The starting design was a helical minibinder of 71 residues, directed at a SnoaL-like domain-containing protein from Bacteroidota.

Target sequence: MQTKEELRNLIDAYAYLGDEKKISEQMGLFTPDATYKVYMNGNLVAETVGTQNLEHEFNGHASQVKTYFTLNGQHTVKIDGASATGVSFSQIKMIRGSEGPDVLTDYSVKYEDTYVLENGKWFIKARIGHFVIVEARPLAQ

Starting binder sequence: SKETVKFYRGFVQKIEPLIPYMSNEEAKEVIDIVKEIMEELKKTDKDAYSVLVPPFMDLLFRLYAKLSENQ

Predicted starting complex, target first:
């Protein structure tokens, strides 16, 4: 189905643009008032509202990362006219650098998304990231 | 500010090795403290917040894992 593929392309573009540190372009995948929430073990740990705030925070995070490597997995969607929801899974690896030792960070994330169709294009209206596995360790010398 | 980032990175580095030795009550208290720090930084120093969220998230994940006690 074309819509299902368009929604798949949307979340793949999110991952691709994030890995390329094209944060300004990545914000174009969201509605301007979109929300982004992070949960760990059933607890809300962070919430961002609006693409201006989201861009600022993602740029801050990206400034600490030498290398991103993200693989998207399963994606299941429910489409209801101009609205949709989705569940997806992502493996995110990072090498985070600073003036000290590099750190290898590994996230296993389950996303719950709300999408909207506006002017013939699909956008992310809300993204909830459940960080199911988080591991960080010094990168071997 | 860069001083704020340096200070809280030091905080994370000092707390992280203590987590295996915490009681569940101690871990709950530290979770509350970290969340309060994040809320304050989000209001008062957005630049520091944006850089510190990942290390705070790493710390919170390990604290929540301590509470789960599956080890």
């Amino acid at each position: 189905m074309q819509t299902k593929e368009e929604l798949r392309n949307l979340i793949d573009a999110y991952a691709y643009l994030g890995d390329e540190k094209k944060i300004s372009e990545q914000m174009g995948l969201f509605t301007p008032d979109a929300t982004y929430k992070v949960y760990m073990n059933g607890n809300l740990v962070a919430e961002t509202v609006g693409t201006q705030n989201l861009e600022h925070e993602f740029n801050g995070h990206a400034s600490q990362v030498k290398t991103y490597f993200t693989l998207n997995g399963q994606h299941t969607v429910k489409i209801d006219g101009a609205s949709a929801t989705g569940v997806s899974f992502s493996q995110i690896k990072m090498i985070r650098g600073s003036e000290g030792p590099d750190v290898l960070t590994d996230y296993s994330v389950k996303y719950e998304d709300t999408y909207v169709l506006e002017n013939g294009k699909w956008f992310i209206k809300a993204r909830i990231g459940h960080f199911v596995i988080v591991e960080a360790r010094p990168l071997a010398q | 500010s860069k001083e704020t980032v340096k200070f809280y990175r030091g905080f994370v580095q000092k707390i992280e090795p203590l987590i295996p030795y915490m009681s569940n009550e101690e871990a709950k208290e530290v979770i509350d403290i970290v969340k309060e720090i994040m809320e304050e930084l989000k209001k008062t120093d957005k630049d520091a917040y944006s850089v510190l969220v990942p290390p705070f998230m790493d710390l919170l994940f390990r604290l929540y894992a301590k509470l789960s006690e599956n080890q």

The effect of each change was inferred by modelling, so structures and outcomes alike were computed rather than measured.

The binder's third helix made most of the contacts. Its early part, from Lys46 to Pro54, lay along the target helix that runs through His56 to Gln64. Its later part, from Met57 to Tyr64, crossed target strands bearing Val38, Met40, Val45 and Phe131 to Val134, and reached the loop at target Asn41. Binder Arg9 in the first helix, and Lys35 and Lys42 in the second, added hydrogen bonds.

## Variant 1

The change p.Tyr64Ser removed a third-helix ring that rested against target Asn41 and Asn43. The variant was predicted to bind far worse, and the model could not place it reliably. Serine was probably too short to cover the loop.

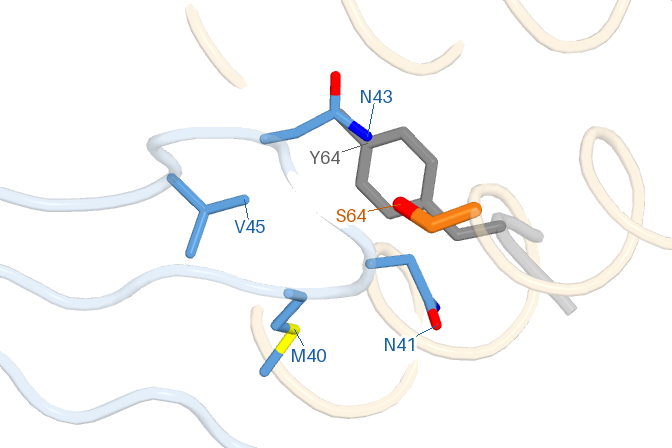
The change p.Tyr64Ser near target Asn41 and Asn43, with the old side chain gray, the new one orange and target residues blue. In every panel, a dashed line is a polar contact in that particular model; a bond that most other predictions lack is treated as absent in the text.

## Variant 2

In p.Arg9Tyr + p.Tyr49Ala + p.Met57Tyr, the original residues had respectively bonded to target Gln64, leaned on Glu57, and touched Val38, Met40 and Phe131. Predicted binding was worse. Binder Tyr57 kept its neighbours and added target Ala46, but Tyr9 made only glancing contact and Ala49 nothing steady. Those losses may have outweighed any gain.

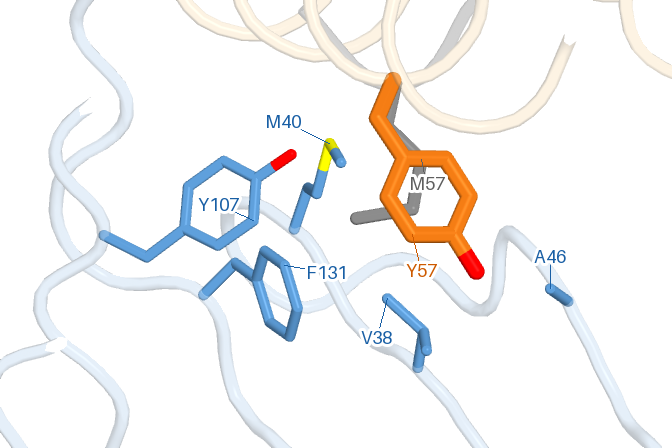
The change p.Met57Tyr among target Val38, Met40, Ala46 and Phe131.

## Variant 3

The combination p.Lys42Arg + p.Lys46Gln + p.Asp47Ile altered three hydrogen-bonding residues: the first reached the backbone of target Glu47, the others target His56. By the model, the variant was much less likely to bind, and its position was uncertain. Isoleucine cannot reproduce aspartate's side-chain bond, although no change was isolated.

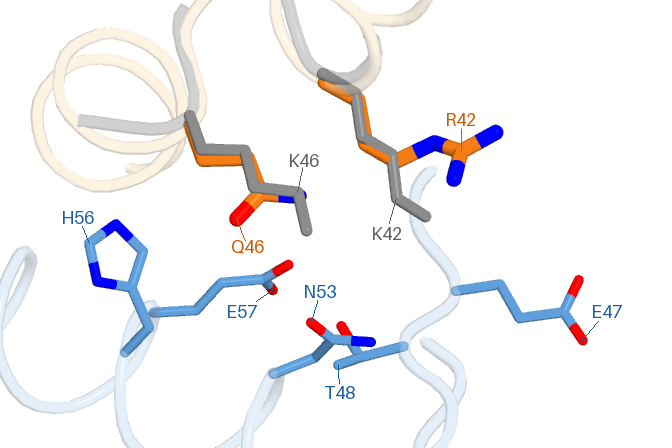
The changes p.Lys42Arg and p.Lys46Gln near target Glu47 and His56, overlaid on the earlier pose.

## Variant 4

The third-helix ring replaced in p.Phe61Leu lay against target Met40, Val132, Ile133 and Val134. The variant was predicted to bind worse. Leucine kept target Met40 and Val134 but exchanged the other two for Tyr107 and Phe131, suggesting that a flat ring fitted these strands better.

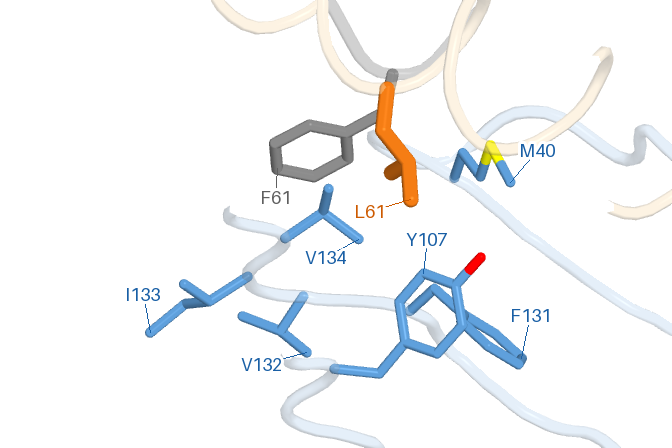
The change p.Phe61Leu beside target Met40, Tyr107 and Phe131 to Val134.

## Variant 5

With p.Phe61Tyr, the same ring, against the same four target residues, received a hydroxyl. Predicted binding improved, making this the best design so far. Tyrosine preserved all four contacts and hydrogen-bonded to the backbone of target Val132, probably satisfying an exposed polar group without sacrificing hydrophobic packing.

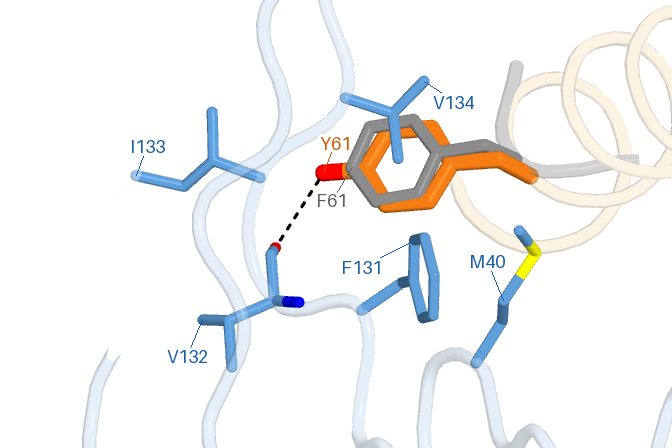
The change p.Phe61Tyr beside target Met40 and Val132 to Val134.

## Variant 6

The set p.Asp47Asn + p.Ser50Thr + p.Tyr64His involved an aspartate bonded to target His56, a serine against His56 and Glu57, and the ring over Asn41, Asn43 and Val45. The variant was predicted to bind far worse, with no dependable pose. The changes were chemically modest, and the responsible one could not be identified.

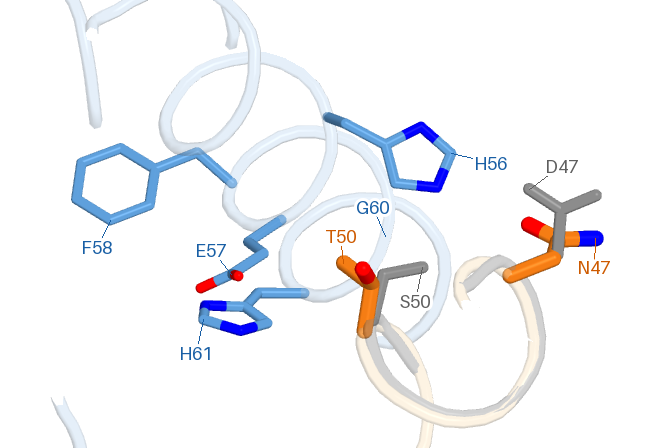
The changes p.Ser50Thr and p.Asp47Asn near target His56 and Glu57, overlaid on the earlier pose.

## Variant 7

Before p.Asp58Leu, this third-helix aspartate formed a salt bridge with target Arg96 and a hydrogen bond with Tyr107. The model made the variant more likely to bind, and it was carried forward. Leucine lost both bonds but met target Ala136, while binder Pro54 settled against target Arg96. Burying a carboxylate here may have cost more than its bonds repaid.

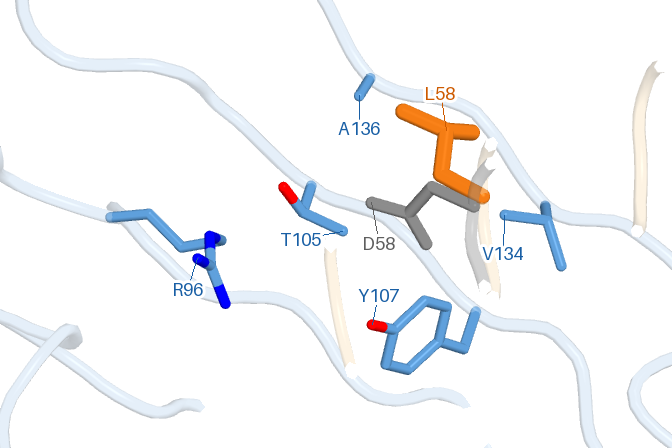
The change p.Asp58Leu among target Arg96, Tyr107 and Ala136.

## Variant 8

The change p.Tyr64Gln put a flexible amide in place of the ring covering target Asn41, Asn43 and Val45. Predicted binding fell sharply, and no reliable arrangement emerged. As with serine, polarity apparently could not substitute for tyrosine's broad surface.

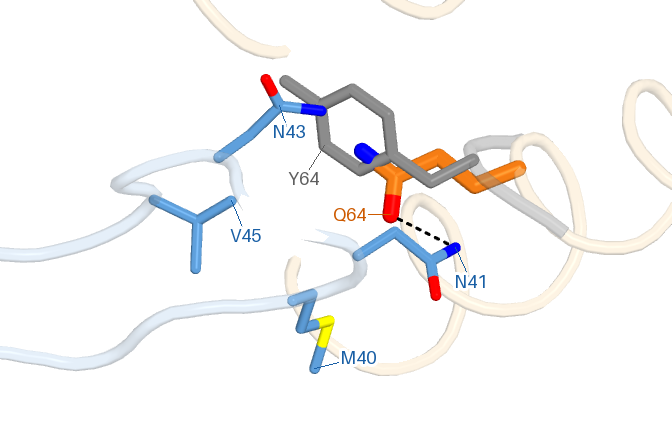
The change p.Tyr64Gln near target Asn41, Asn43 and Val45.

## Variant 9

In p.Val51Thr, a third-helix valine touching target Gly60 and Gln64 became a polar residue of similar shape. This was predicted to bind far worse. Threonine's backbone bonded to target Gln64, but the packing disappeared, as did the backbone bond from binder Ser50 to target His61. A nonpolar contact probably helped seat the two helices.

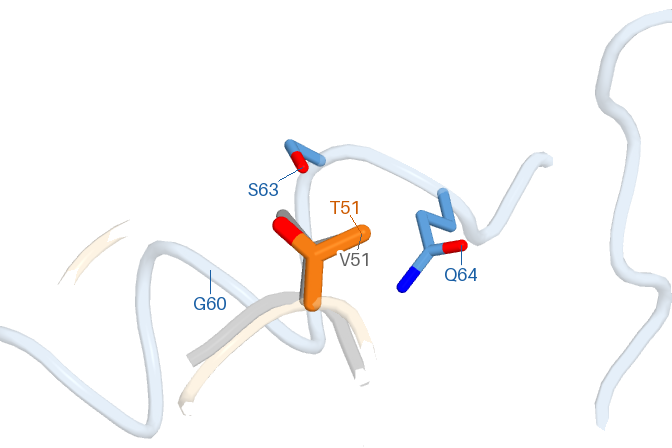
The change p.Val51Thr beside target Gly60, Ser63 and Gln64.

## Variant 10

The adjacent changes p.Val53Leu + p.Pro54Gly + p.Pro55Asp replaced a valine against target His61, a proline against His61 and Arg96, and another proline grazing Arg96. The variant was predicted to bind better and became the best design so far. Binder Leu53 and Gly54 made only light contact, but Asp55 formed a salt bridge with target Arg96. That pairing, or relief of proline strain in the helix, may have contributed.

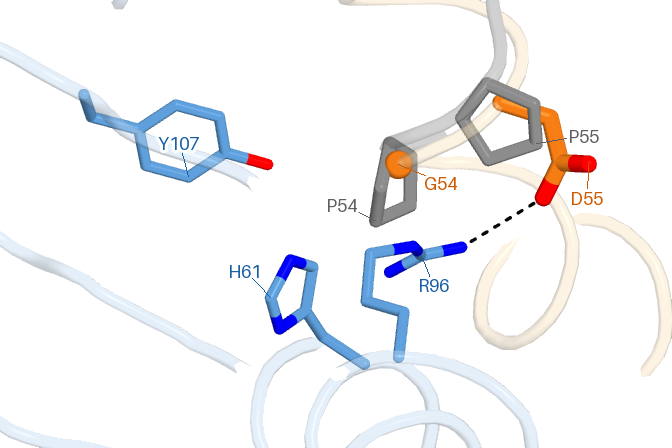
The changes p.Pro54Gly and p.Pro55Asp near target His61, Arg96 and Tyr107.

## Variant 11

In p.Lys46Leu + p.Tyr49Trp + p.Arg62Phe, the lysine had brushed target Asn53 and His56, the tyrosine had rested on Glu57, and the arginine had bonded to the Ala136 backbone. The variant was much less likely to bind, by the model. Binder Leu46 and Trp49 lay against target His56 and Glu57, but Phe62 lost the bond and Tyr61 lost contact with target Val132. The hydrophobic replacements may have shifted the helix.

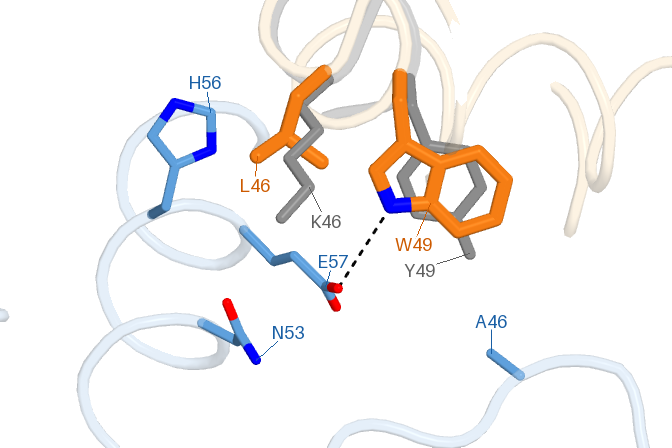
The changes p.Tyr49Trp and p.Lys46Leu near target Asn53, His56 and Glu57.

## Variant 12

The change p.Ala65Lys lengthened a third-helix residue that only grazed target Asn41. Predicted binding was essentially unchanged, and alanine was retained. Lysine touched the loop just as lightly, probably pointing mostly into solvent.

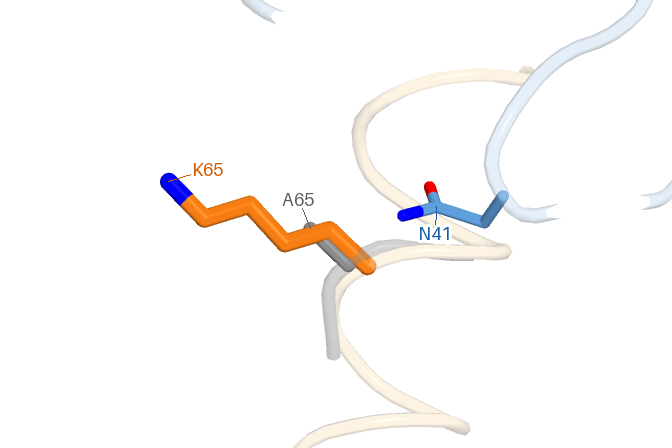
The change p.Ala65Lys near target Asn41.

## Variant 13

The serine altered by p.Ser50Leu sat against target His56 and Glu57, with a backbone-to-backbone bond to His61. The variant was predicted to bind far worse and could not be positioned with confidence. Such close approach between helices probably left no room for leucine.

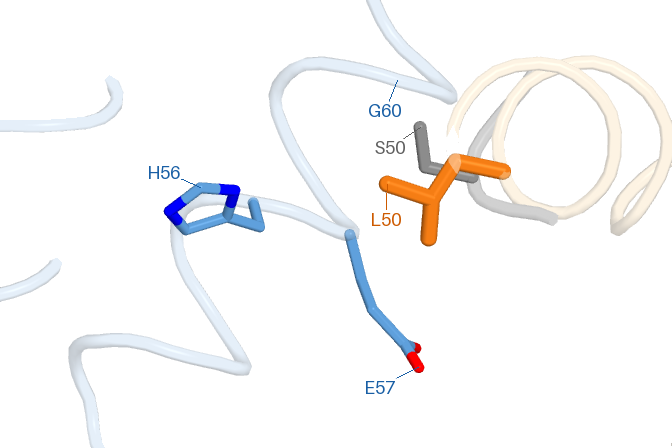
The change p.Ser50Leu beside target His56, Glu57 and Gly60.

## Variant 14

In p.Lys35Met + p.Met57Tyr + p.Leu60Met, the lysine had bonded to the backbone of target Leu44, the methionine had touched Met40 and Phe131, and the leucine had skimmed Met40 and Val45. Predicted binding improved, and all three changes were kept. Both new methionines met target Val45, while binder Tyr57 added target Val38. Fuller hydrophobic coverage plausibly helped, but Tyr57 had also appeared in variant 2, and no single change could be credited.

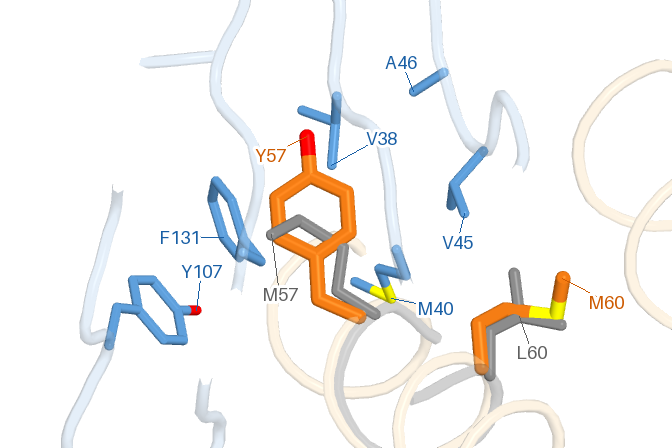
The changes p.Met57Tyr and p.Leu60Met over target Val38, Met40, Val45 and Phe131.

## Variant 15

The set p.Asp55Glu + p.Leu58Lys + p.Tyr64His altered the partner of target Arg96, the leucine against Val134 and Ala136, and the ring at Asn41 and Asn43. The variant was predicted to bind far worse. Binder Lys58 paired with target Glu135 and His64 bonded to target Asn43, but Glu55 missed the salt bridge, and binder Arg9 and Lys42 lost their hydrogen bonds. The new polar contacts apparently did not compensate.

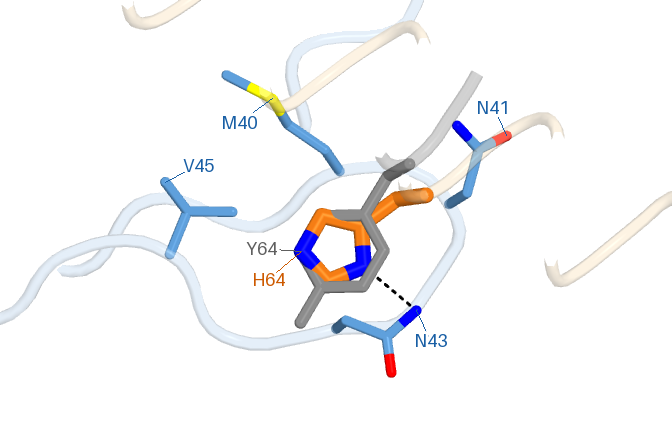
The change p.Tyr64His near target Asn41, Asn43 and Val45.

## Variant 16

In p.Arg9Asn + p.Ser50Asn + p.Leu53Asp, the old residues had respectively bonded to target Gln64, nestled against His56 and Glu57, and touched Glu57. By the model, binding became much less likely, with no trustworthy pose. Crowding at binder position 50, or repulsion between Asp53 and target Glu57, could have been responsible.

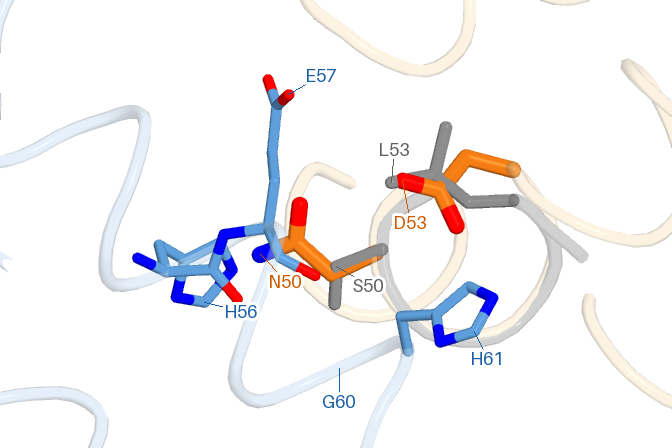
The changes p.Ser50Asn and p.Leu53Asp near target His56, Glu57 and His61, overlaid on the earlier pose.

## Variant 17

The combination p.Gly54Lys + p.Tyr57Phe + p.Tyr64Phe replaced a glycine near target His61, Arg96 and Tyr107, and the tyrosines on the Met40 patch and the Asn41 loop. Predicted binding was far worse. Binder Phe57 gained neighbours, but Phe64 lost target Asn41 and Lys54 pressed against target Arg96. Either that loss or the meeting of positive charges might explain the result.

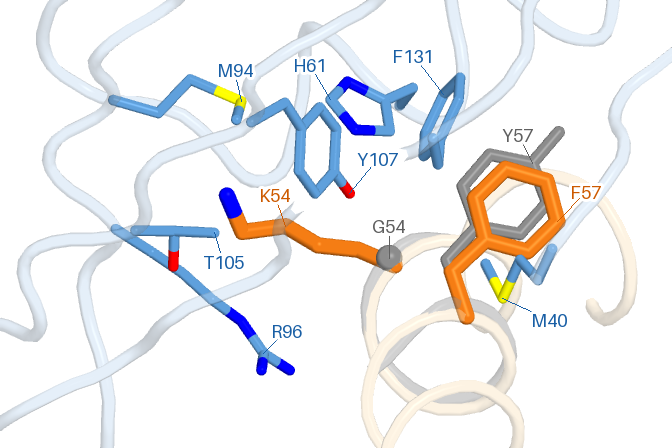
The changes p.Tyr57Phe and p.Gly54Lys near target Met40, Arg96 and Phe131.

## Variant 18

With p.Gly54Glu + p.Met60Arg + p.Tyr61Lys, charges replaced the glycine near target Arg96, the methionine on Val45, and the tyrosine against Met40 and Val132 to Val134. The variant was predicted to bind far worse, and its placement was unresolved. Charged groups were probably ill suited to the hydrophobic strand surface.

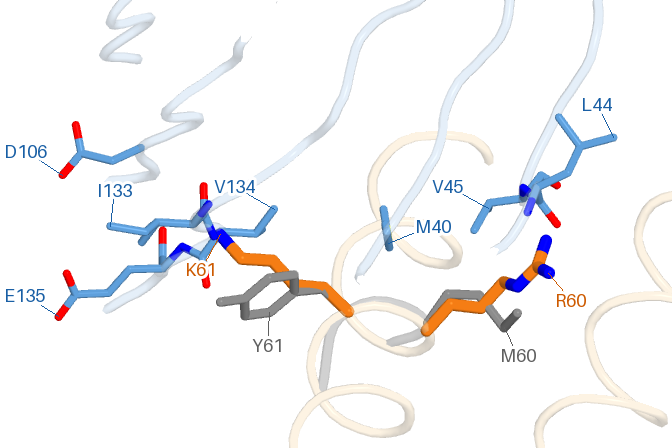
The changes p.Tyr61Lys and p.Met60Arg near target Met40, Val45 and Val134, overlaid on the earlier pose.

## Variant 19

In p.Arg9Val + p.Leu53His + p.Leu58Lys, the arginine had bonded to target Gln64, one leucine had touched Glu57, and the other Val134 and Ala136. The model found binding much less likely. Binder Val9 held no steady contact, His53 moved to target His61, and Lys58 only skimmed its neighbours. Binder Lys46 and Arg62 also lost hydrogen bonds, suggesting a general loosening.

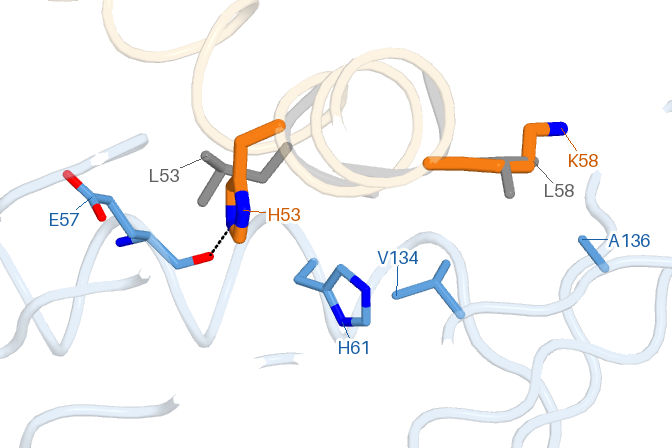
The changes p.Leu53His and p.Leu58Lys near target Glu57, His61, Val134 and Ala136.

## The resulting design

Variant 14 was the best overall, with a confidently modelled interface, and was predicted to bind far better than the start. It carried p.Lys35Met + p.Val53Leu + p.Pro54Gly + p.Pro55Asp + p.Met57Tyr + p.Asp58Leu + p.Leu60Met + p.Phe61Tyr.

Final binder sequence: SKETVKFYRGFVQKIEPLIPYMSNEEAKEVIDIVMEIMEELKKTDKDAYSVLLGDFYLLMYRLYAKLSENQ

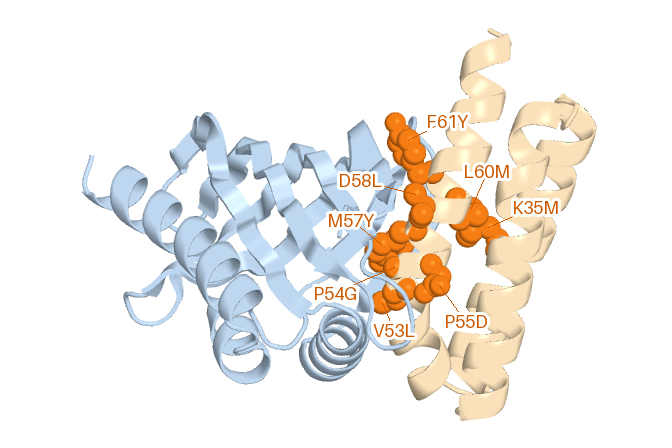
The final complex, with the target pale blue, the binder pale orange and side chains differing from the start as orange spheres.

Over the target's strands, the predictions favored tyrosine at binder position 61, combining packing with a bond to the Val132 backbone, and leucine at 58, beside Val134 and Ala136. At the Asn41 loop, they favored keeping binder Tyr64. Against the target's helix, they favored a small serine at 50 and a nonpolar valine at 51.

Evidence from combined changes was less specific. It supported binder Met35, Tyr57 and Met60 over target Val38, Met40, Val45 and Phe131, and binder Gly54 with Asp55 near target Arg96. It was also consistent with preserving the hydrogen bonds of binder Arg9, Lys42, Asp47 and Arg62.

The predictions argued against losing the ring at binder position 61 or 64, adding bulk at 50 or polarity at 51, and, more tentatively, placing charges at 54, 58, 60 or 61.